The starting design is a nanobody with this sequence: DVQLQASGGGSVQAGGSLRLSCVASQNIFNFDAMGWYRQVPGSQRERVALIIWDYPYYAGSVEGRFTISRDNAKNSIYLQMNNLKPEDSAVYYCRAYSRRSYWGQGTQVTVSS

Its target is an L,D-transpeptidase from Gammaproteobacteria: MKKTLSVLVKMSLFLSASSLAIPLDAAQSKHPKHHKSSVSASIPAEGRKVFIFNPRSLNWSIYGANGKLVRSGKAVGGKGYCPDVKRACRTPVGAYAIYHKEGPHFISSKYPLPRGGASMPWAMFFYKGFAIHGSNEMPGHHASHGCIRVYPNDARWMSGTLPVGTKVVVKSY

The two are predicted to dock like this:
Amino acid sequence: MKKTLSVLVKMSLFLSASSLAIPLDAAQSKHPKHHKSSVSASIPAEGRKVFIFNPRSLNWSIYGANGKLVRSGKAVGGKGYCPDVKRACRTPVGAYAIYHKEGPHFISSKYPLPRGGASMPWAMFFYKGFAIHGSNEMPGHHASHGCIRVYPNDARWMSGTLPVGTKVVVKSY
Amino acid sequence: DVQLQASGGGSVQAGGSLRLSCVASQNIFNFDAMGWYRQVPGSQRERVALIIWDYPYYAGSVEGRFTISRDNAKNSIYLQMNNLKPEDSAVYYCRAYSRRSYWGQGTQVTVSS
């Protein structure tokens, strides 16, 4: 048999992005409107764009291929437990890449159970059924089934900015 | 090095059924998504059905008539096509997604009225 590149995106310690320096002037994370001050101005260059979700500070940040910060904003991820599926539904920690993107009118075929119908505008799938997508439901705590929610304006901009292959890092909780 | 082999095409009268198969050269559990596309000469490939991990999605023109499924034990996905119409005639391709996407060879579906 020919060597099969079975490249599963591993939720592993291989993620050097988890060691990103956070500026000392980081905002106190209780109720910030934006987490720009808690976000490092640069990371080691990756040669591709990098999206970072920090579930502790409820933010995203995007770095160019050169490692310089482009933009950041609020993000909400999966909650600790989802009663409807009776299991943990945290956004899995790890390093991934966007493998598929959808447009402004994409609708989940599963959630809400049992028939789906939840709006997922600009979904950018990065691991199994997990995606970054727009949402108007952006509470101050994790609330999804595991997808990374961002504001709809941010999702639209990301969809035009982040190609398939963009690195996606989910930092530790 | 990922190979996808699509099969099951053929000729059928309108209203009939066909079942397409796509066999992968590796364990399909390793893909994040798989799907079916179709193409008529002179047009771009259009998405017909996609299974993102466990969740199916369909083009509006086939919803309710086509069903995508996967069988991990056989390293295969399927497209069950019911109530076929002449406008379903096309070459059908399977696709798999991981860090990149992979395409299979086409299988011809011809629906006569």

Every structure here is modelled, and every verdict on binding is a prediction drawn from it rather than a measurement. Residues are numbered sequentially along each chain, not by an antibody scheme.

In the binder's CDR2, Tyr55, Pro56 and Tyr57 lie along the target loop from Phe106 to Lys110, while Leu50, Ile52 and Trp53 meet target His100, Phe125 and Lys128, respectively. Asp32 of CDR1 rests against target Tyr99 and Lys128, and Tyr97 of CDR3 against target Tyr99 and His100. Framework Arg47 adds a hydrogen bond to target His100 and a salt bridge to Glu102.

## Step 1: Position 57

What happens when the binder is edited from tyrosine 57 to glutamine?

The variant comes out far behind in the prediction. Tyr57 lies against target Phe106, Ser108 and Ser109 and hydrogen-bonds to the Ser109 backbone, whereas the glutamine variant cannot be placed reliably. A flexible amide may be a poor substitute for the ring's broad surface. The starting design remains the incumbent, the best design so far.

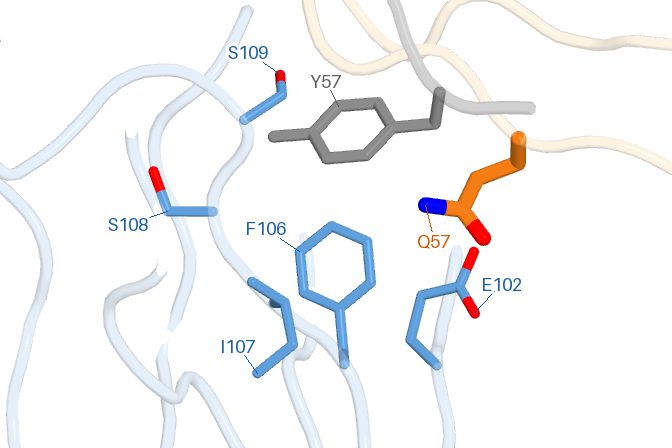
Tyrosine 57 (gray) to glutamine (orange), with target Glu102, Phe106, Ile107, Ser108 and Ser109 in blue. Only one of the repeated predictions is pictured each time, with dashes for its possible hydrogen bonds; the description keeps to bonds found in a majority of the models.

## Step 2: Positions 57 and 99

How does the binder fare with tyrosine 57 to phenylalanine and arginine 99 to tyrosine?

It scores far below the incumbent, with no dependable pose. Phenylalanine keeps the ring but lacks the hydroxyl, and binder Arg99 has no lasting target contact to lose. Because the edits come together, neither can be blamed alone.

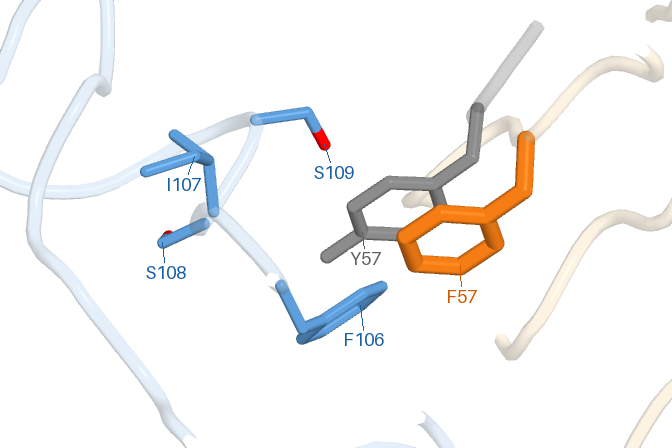
Tyrosine 57 to phenylalanine, beside target Phe106 through Ser109.

## Step 3: Positions 29 and 53

What follows from pairing phenylalanine 29 to leucine with tryptophan 53 to glycine?

The pair is expected to help, and both edits enter the incumbent. Gly53 gives up the tryptophan's contact with target Lys128, and the pose shifts. Binder Ile52 now reaches that lysine, and position 29 in CDR1, previously without a steady partner, makes a backbone hydrogen bond to it. Removing a bulky ring may let the loops settle better, though this step cannot separate the edits.

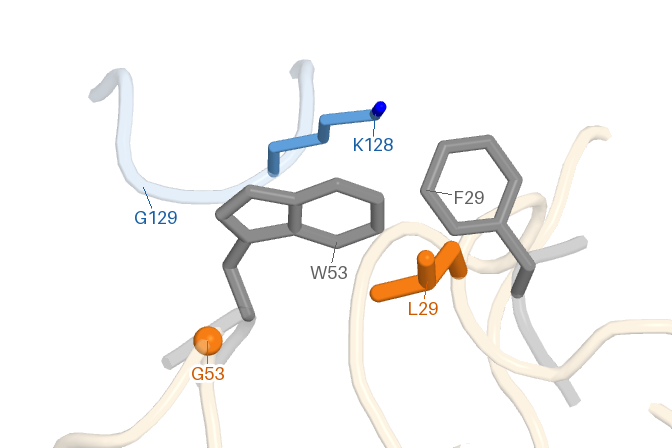
Tryptophan 53 to glycine and phenylalanine 29 to leucine, with target Lys128 and Gly129.

## Step 4: Positions 32 and 50

Where do aspartate 32 to glutamate and leucine 50 to proline leave the design?

It is much less likely to bind, by the model. In the incumbent, Asp32 touches target Tyr99, Tyr127 and Lys128 and bonds to the Lys128 backbone, while Leu50 meets target His100. The variant yields no trustworthy placement. Glutamate may be too long, or proline may distort the start of CDR2, but neither effect is isolated.

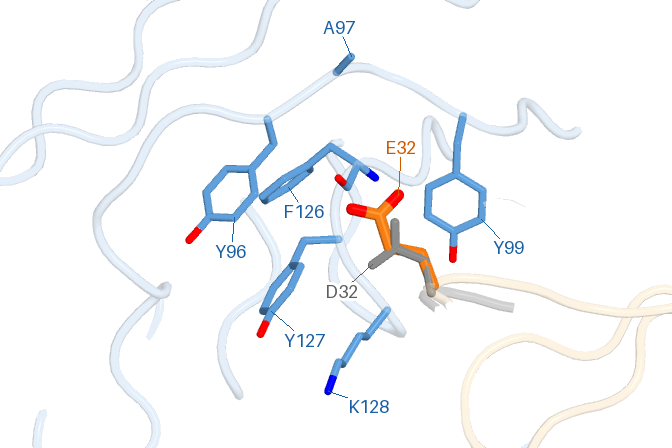
Aspartate 32 to glutamate, laid onto the earlier pose, with target residues including Tyr99, Tyr127 and Lys128.

## Step 5: Position 32

What does aspartate 32 to isoleucine do?

This edit is expected to hurt badly. Isoleucine still touches target Tyr99 and Lys128, but loses Tyr127 and the hydrogen bond to the Lys128 backbone. The bonds from binder Leu29 to target Lys128 and from binder Arg47 to target His100 also vanish. A branched hydrocarbon apparently cannot replace a polar group facing the target's main chain.

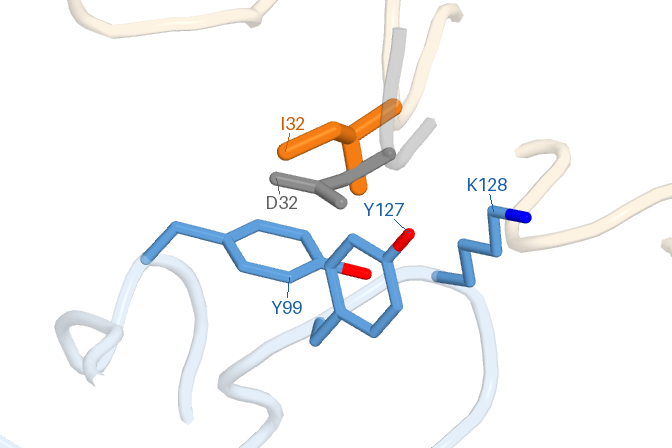
Aspartate 32 to isoleucine, with target Tyr99, Tyr127 and Lys128.

## Step 6: Position 32

How does aspartate 32 to asparagine compare?

It scores above the incumbent and is carried forward. Asn32 keeps the same contacts with target Tyr99, Tyr127 and Lys128, including the hydrogen bond to the backbone, so contacts alone do not explain the gain. A neutral amide may be easier to shield from water than a carboxylate of similar shape.

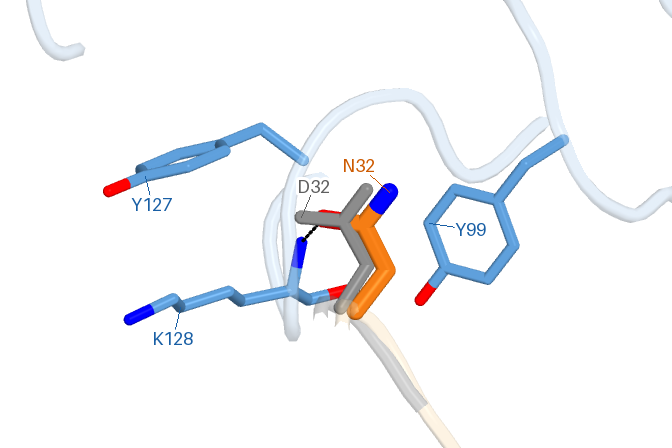
Aspartate 32 to asparagine, with target Tyr99, Tyr127 and Lys128.

## Step 7: Position 56

What is the effect of proline 56 to isoleucine?

The design falls behind in the prediction. Either residue makes a backbone hydrogen bond to target Ser109, but with isoleucine the neighbouring binder Tyr57 loses its own bonds to that serine. Binder Tyr55 gains a contact with target Gly129. Proline's rigidity plausibly holds CDR2 in a shape that suits Tyr57.

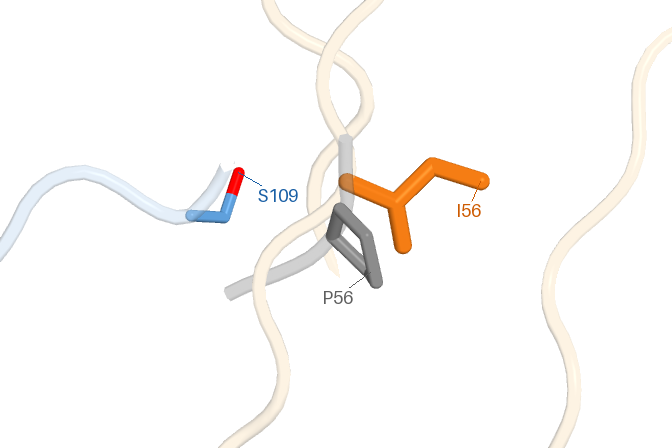
Proline 56 to isoleucine, next to target Ser109.

## Step 8: Position 55

How does the model respond to tyrosine 55 to aspartate?

It finds the variant more likely to bind, making this the new incumbent. Asp55 leans on target Lys110, as the tyrosine does. A negative charge may suit that positive neighbour, although no salt bridge appears. Elsewhere, binder Arg99 comes close to target Arg48, a meeting of like charges that is unlikely to explain the gain.

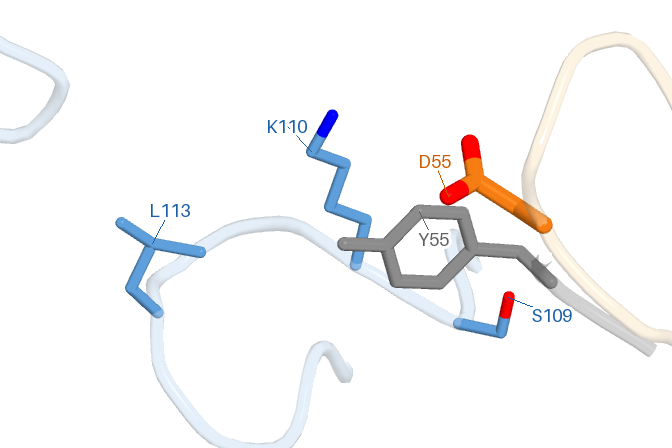
Tyrosine 55 to aspartate, with target Ser109, Lys110 and Leu113.

## Step 9: Position 57

What comes of tyrosine 57 to tryptophan?

The variant scores below the incumbent. Tryptophan retains target Phe106 but loses Ser108 and Ser109, along with the hydrogen bond to the Ser109 backbone. The larger ring seems unable to follow this loop as tyrosine does.

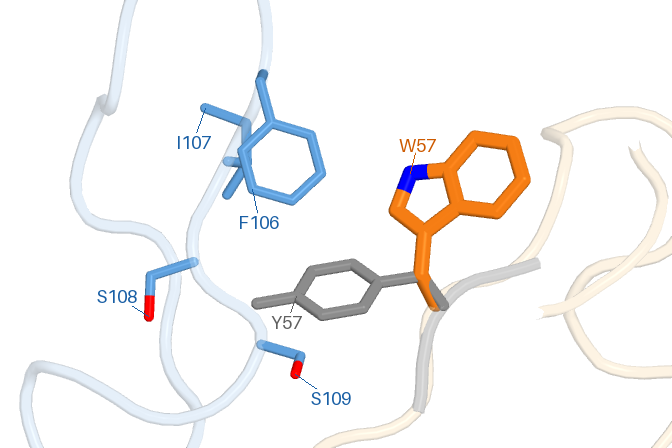
Tyrosine 57 to tryptophan, beside target Phe106 through Ser109.

## Step 10: Position 53

How does glycine 53 to lysine turn out?

It is expected to hurt. Gly53 only grazes target Lys128 and Gly129, and lysine finds no stable partner, though binder Ile52 regains contact with Lys128. The contacts give no clear cause; added bulk, or positive charge near the target lysine, may be the cost.

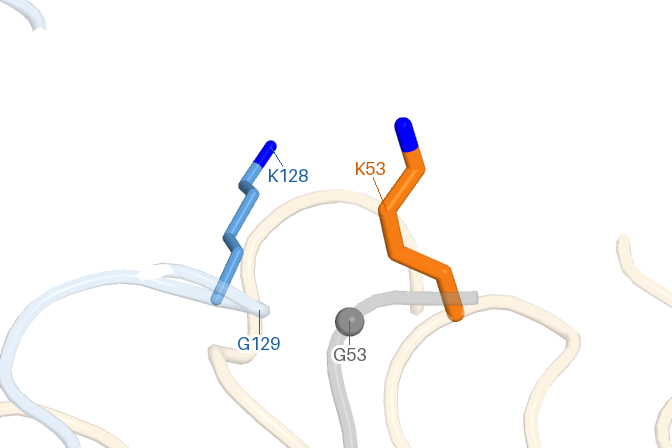
Glycine 53 to lysine, with target Lys128 and Gly129.

## Step 11: Position 97

In CDR3, what does tyrosine 97 to aspartate bring?

Binding becomes less likely, by the model. The tyrosine spans target Tyr99 and His100, while aspartate reaches only Tyr99. Binder Arg47 also loses its bond to target His100, and binder Arg99 moves away from target Arg48. The ring probably supplies coverage that a short acid cannot.

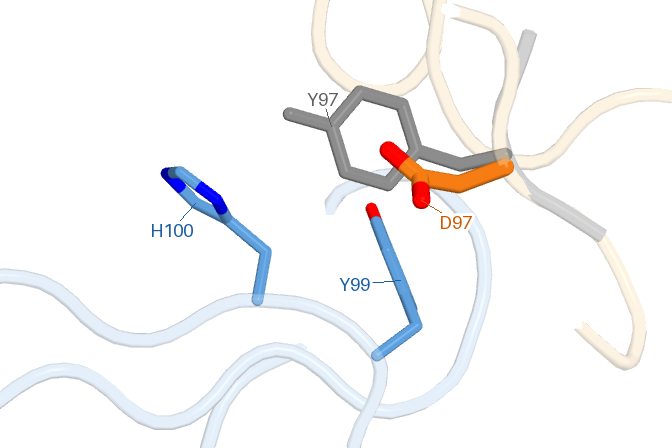
Tyrosine 97 to aspartate, with target Tyr99 and His100.

## Step 12: Position 57

Where does tyrosine 57 to lysine land?

It lands far behind in the prediction. Lysine touches target Phe106 and bonds to the Ile107 backbone, but abandons Ser108 and Ser109. Binder Asp55 also parts from target Lys110. A hydrogen bond elsewhere on the loop seems a poor trade for tyrosine's fit.

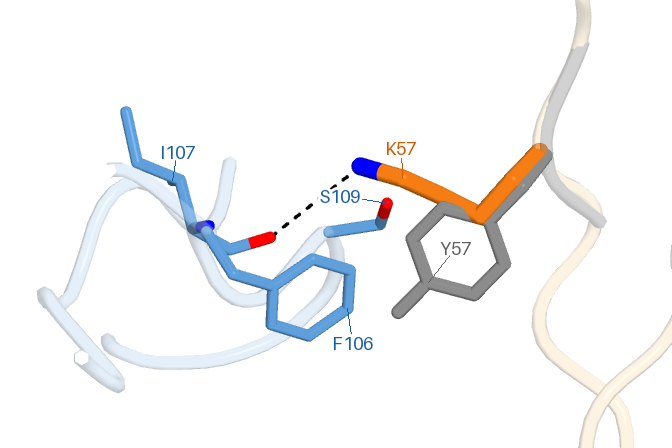
Tyrosine 57 to lysine, the old binder laid onto the new pose, with target Phe106, Ile107 and Ser109.

## Step 13: Position 32

What results from asparagine 32 to methionine?

The design scores below the incumbent. Methionine meets target Tyr99, Tyr127 and Lys128 but lacks the bond to the Lys128 backbone. Binder Arg47 and Tyr57 lose their bonds to target His100 and the Ser109 backbone, respectively. New contacts, from binder Ile52 to target Lys128 and binder Tyr97 to target His100 by hydrogen bond, do not compensate. As with isoleucine, hydrophobic contact alone appears insufficient.

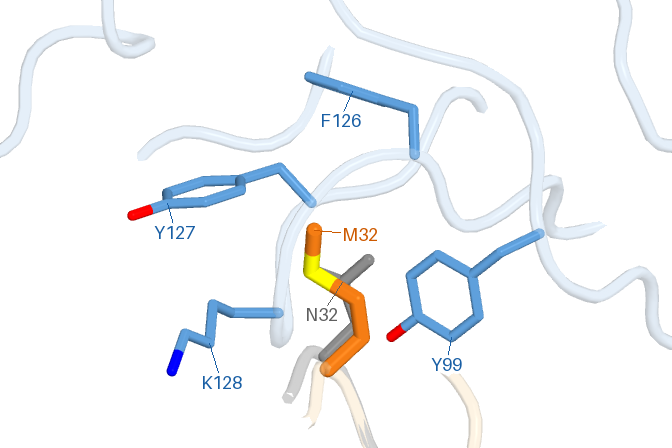
Asparagine 32 to methionine, with target Tyr99, Phe126, Tyr127 and Lys128.

## Step 14: Position 98

How does the binder fare with serine 98 to glycine?

It scores about level, and the incumbent stays. Ser98 in CDR3 merely brushes target Tyr99, and glycine makes no consistent contact, so there seems little to lose. Binder Arg99 separates from target Arg48 without evident benefit.

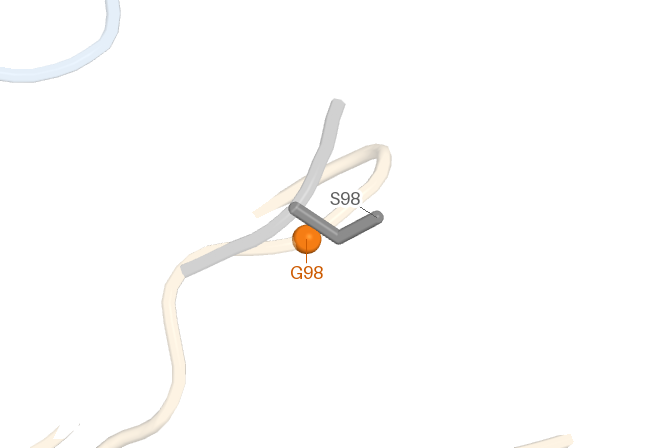
Serine 98 to glycine, with no target residue close enough to be drawn.

## Step 15: Position 52

What happens with isoleucine 52 to serine?

The edit is expected to hurt. Serine keeps contact with target Phe125 and adds hydrogen bonds to Tyr99 and the Lys128 backbone. Other gains include a salt bridge from binder Asp55 to target Lys110. However, binder Asn32 no longer rests against target Lys128, and binder Arg47 and Tyr57 lose their bonds to target His100 and the Ser109 backbone. The new polar contacts may not repay those losses and the smaller hydrophobic surface.

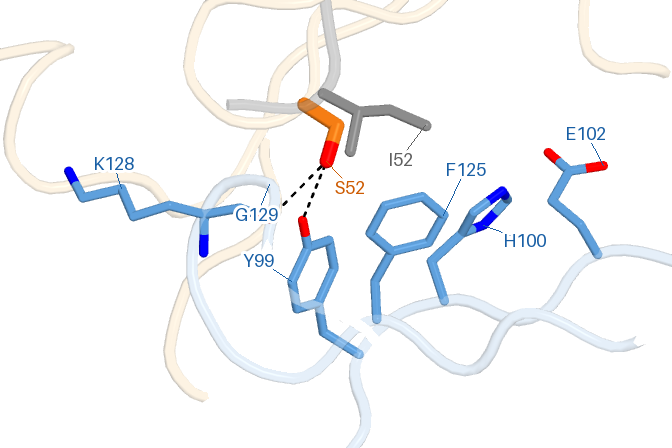
Isoleucine 52 to serine, with target residues including Tyr99, Phe125 and Lys128.

## Step 16: Position 53

How does glycine 53 to leucine compare?

Leucine comes out behind in the prediction. It only skims target Lys128, although binder Ile52 gains contact with that lysine and binder Arg47 settles against target His100. These contacts do not explain the loss, but tryptophan, lysine and leucine together suggest that large side chains fit poorly here.

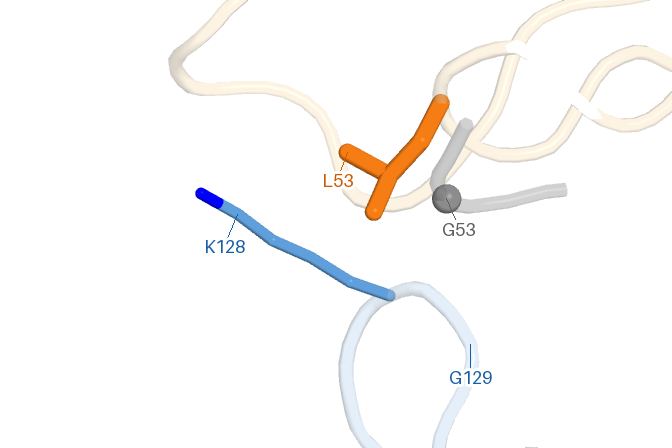
Glycine 53 to leucine, with target Lys128 and Gly129.

## Step 17: Position 50

What does the model make of leucine 50 to tyrosine?

It rates the variant less likely to bind. Leu50 now has only a glancing contact with target His100, whereas tyrosine presses against it and hydrogen-bonds to target Glu102. Binder Arg99 also leaves target Arg48. These apparently favorable changes leave the result unexplained.

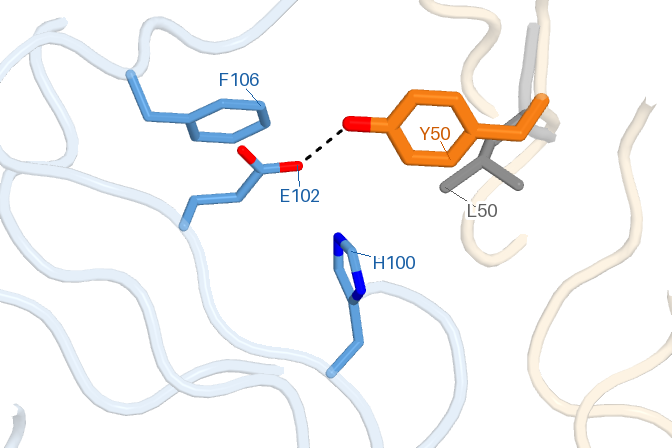
Leucine 50 to tyrosine, with target His100, Glu102 and Phe106.

## Step 18: Position 29

What is the effect of leucine 29 to phenylalanine, which restores the starting residue?

The prediction is essentially unchanged, and Leu29 is kept. Both residues bond to target Lys128 through the backbone, which may explain why the side chain matters little. Binder Arg99 again moves off target Arg48. Although tested in a later design, this reversal points to Gly53 as the likelier source of the gain in step 3.

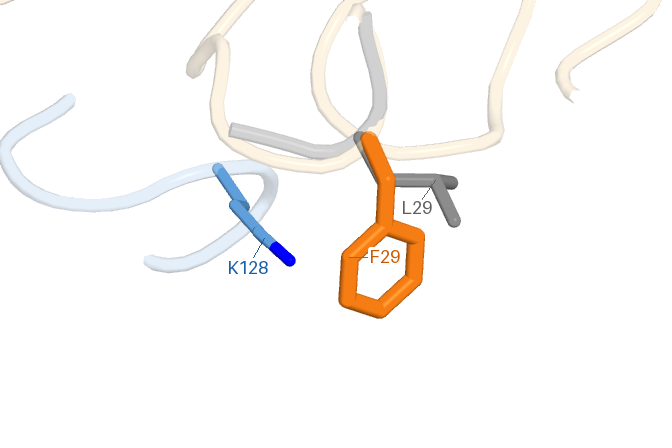
Leucine 29 to phenylalanine, next to target Lys128.

## The resulting design

The best design is the incumbent from step 8, which comes out far ahead of the start in the prediction. It carries phenylalanine 29 to leucine, aspartate 32 to asparagine, tryptophan 53 to glycine and tyrosine 55 to aspartate.

Its sequence is: DVQLQASGGGSVQAGGSLRLSCVASQNILNFNAMGWYRQVPGSQRERVALIIGDDPYYAGSVEGRFTISRDNAKNSIYLQMNNLKPEDSAVYYCRAYSRRSYWGQGTQVTVSS

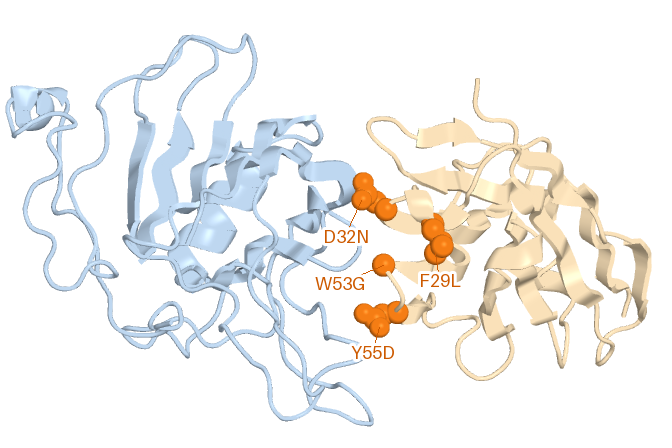
The final complex, target pale blue and binder pale orange, with side chains that differ from the start as orange spheres.

## What this target wants

Along the target loop from Phe106 to Lys110, the predictions favor binder Tyr57, which combines a flat ring with a hydrogen bond to the Ser109 backbone, supported by rigid Pro56 and acidic Asp55. At target Tyr99, Tyr127 and Lys128, they favor a short polar residue at binder position 32 that can bond to the backbone, with asparagine the best tried. Hydrophobic binder Ile52 covers target Phe125, aromatic binder Tyr97 spans target Tyr99 and His100, and binder Arg47, never itself edited, engages target His100 and Glu102.

Binder position 53 does best as glycine, while positions 29 and 98 tolerate the edits tried. The predictions disfavor replacing Tyr57, putting hydrophobic residues at 32, adding bulk at 50 or 53, and placing small polar residues at 52 or 97, even when an edit brings new hydrogen bonds.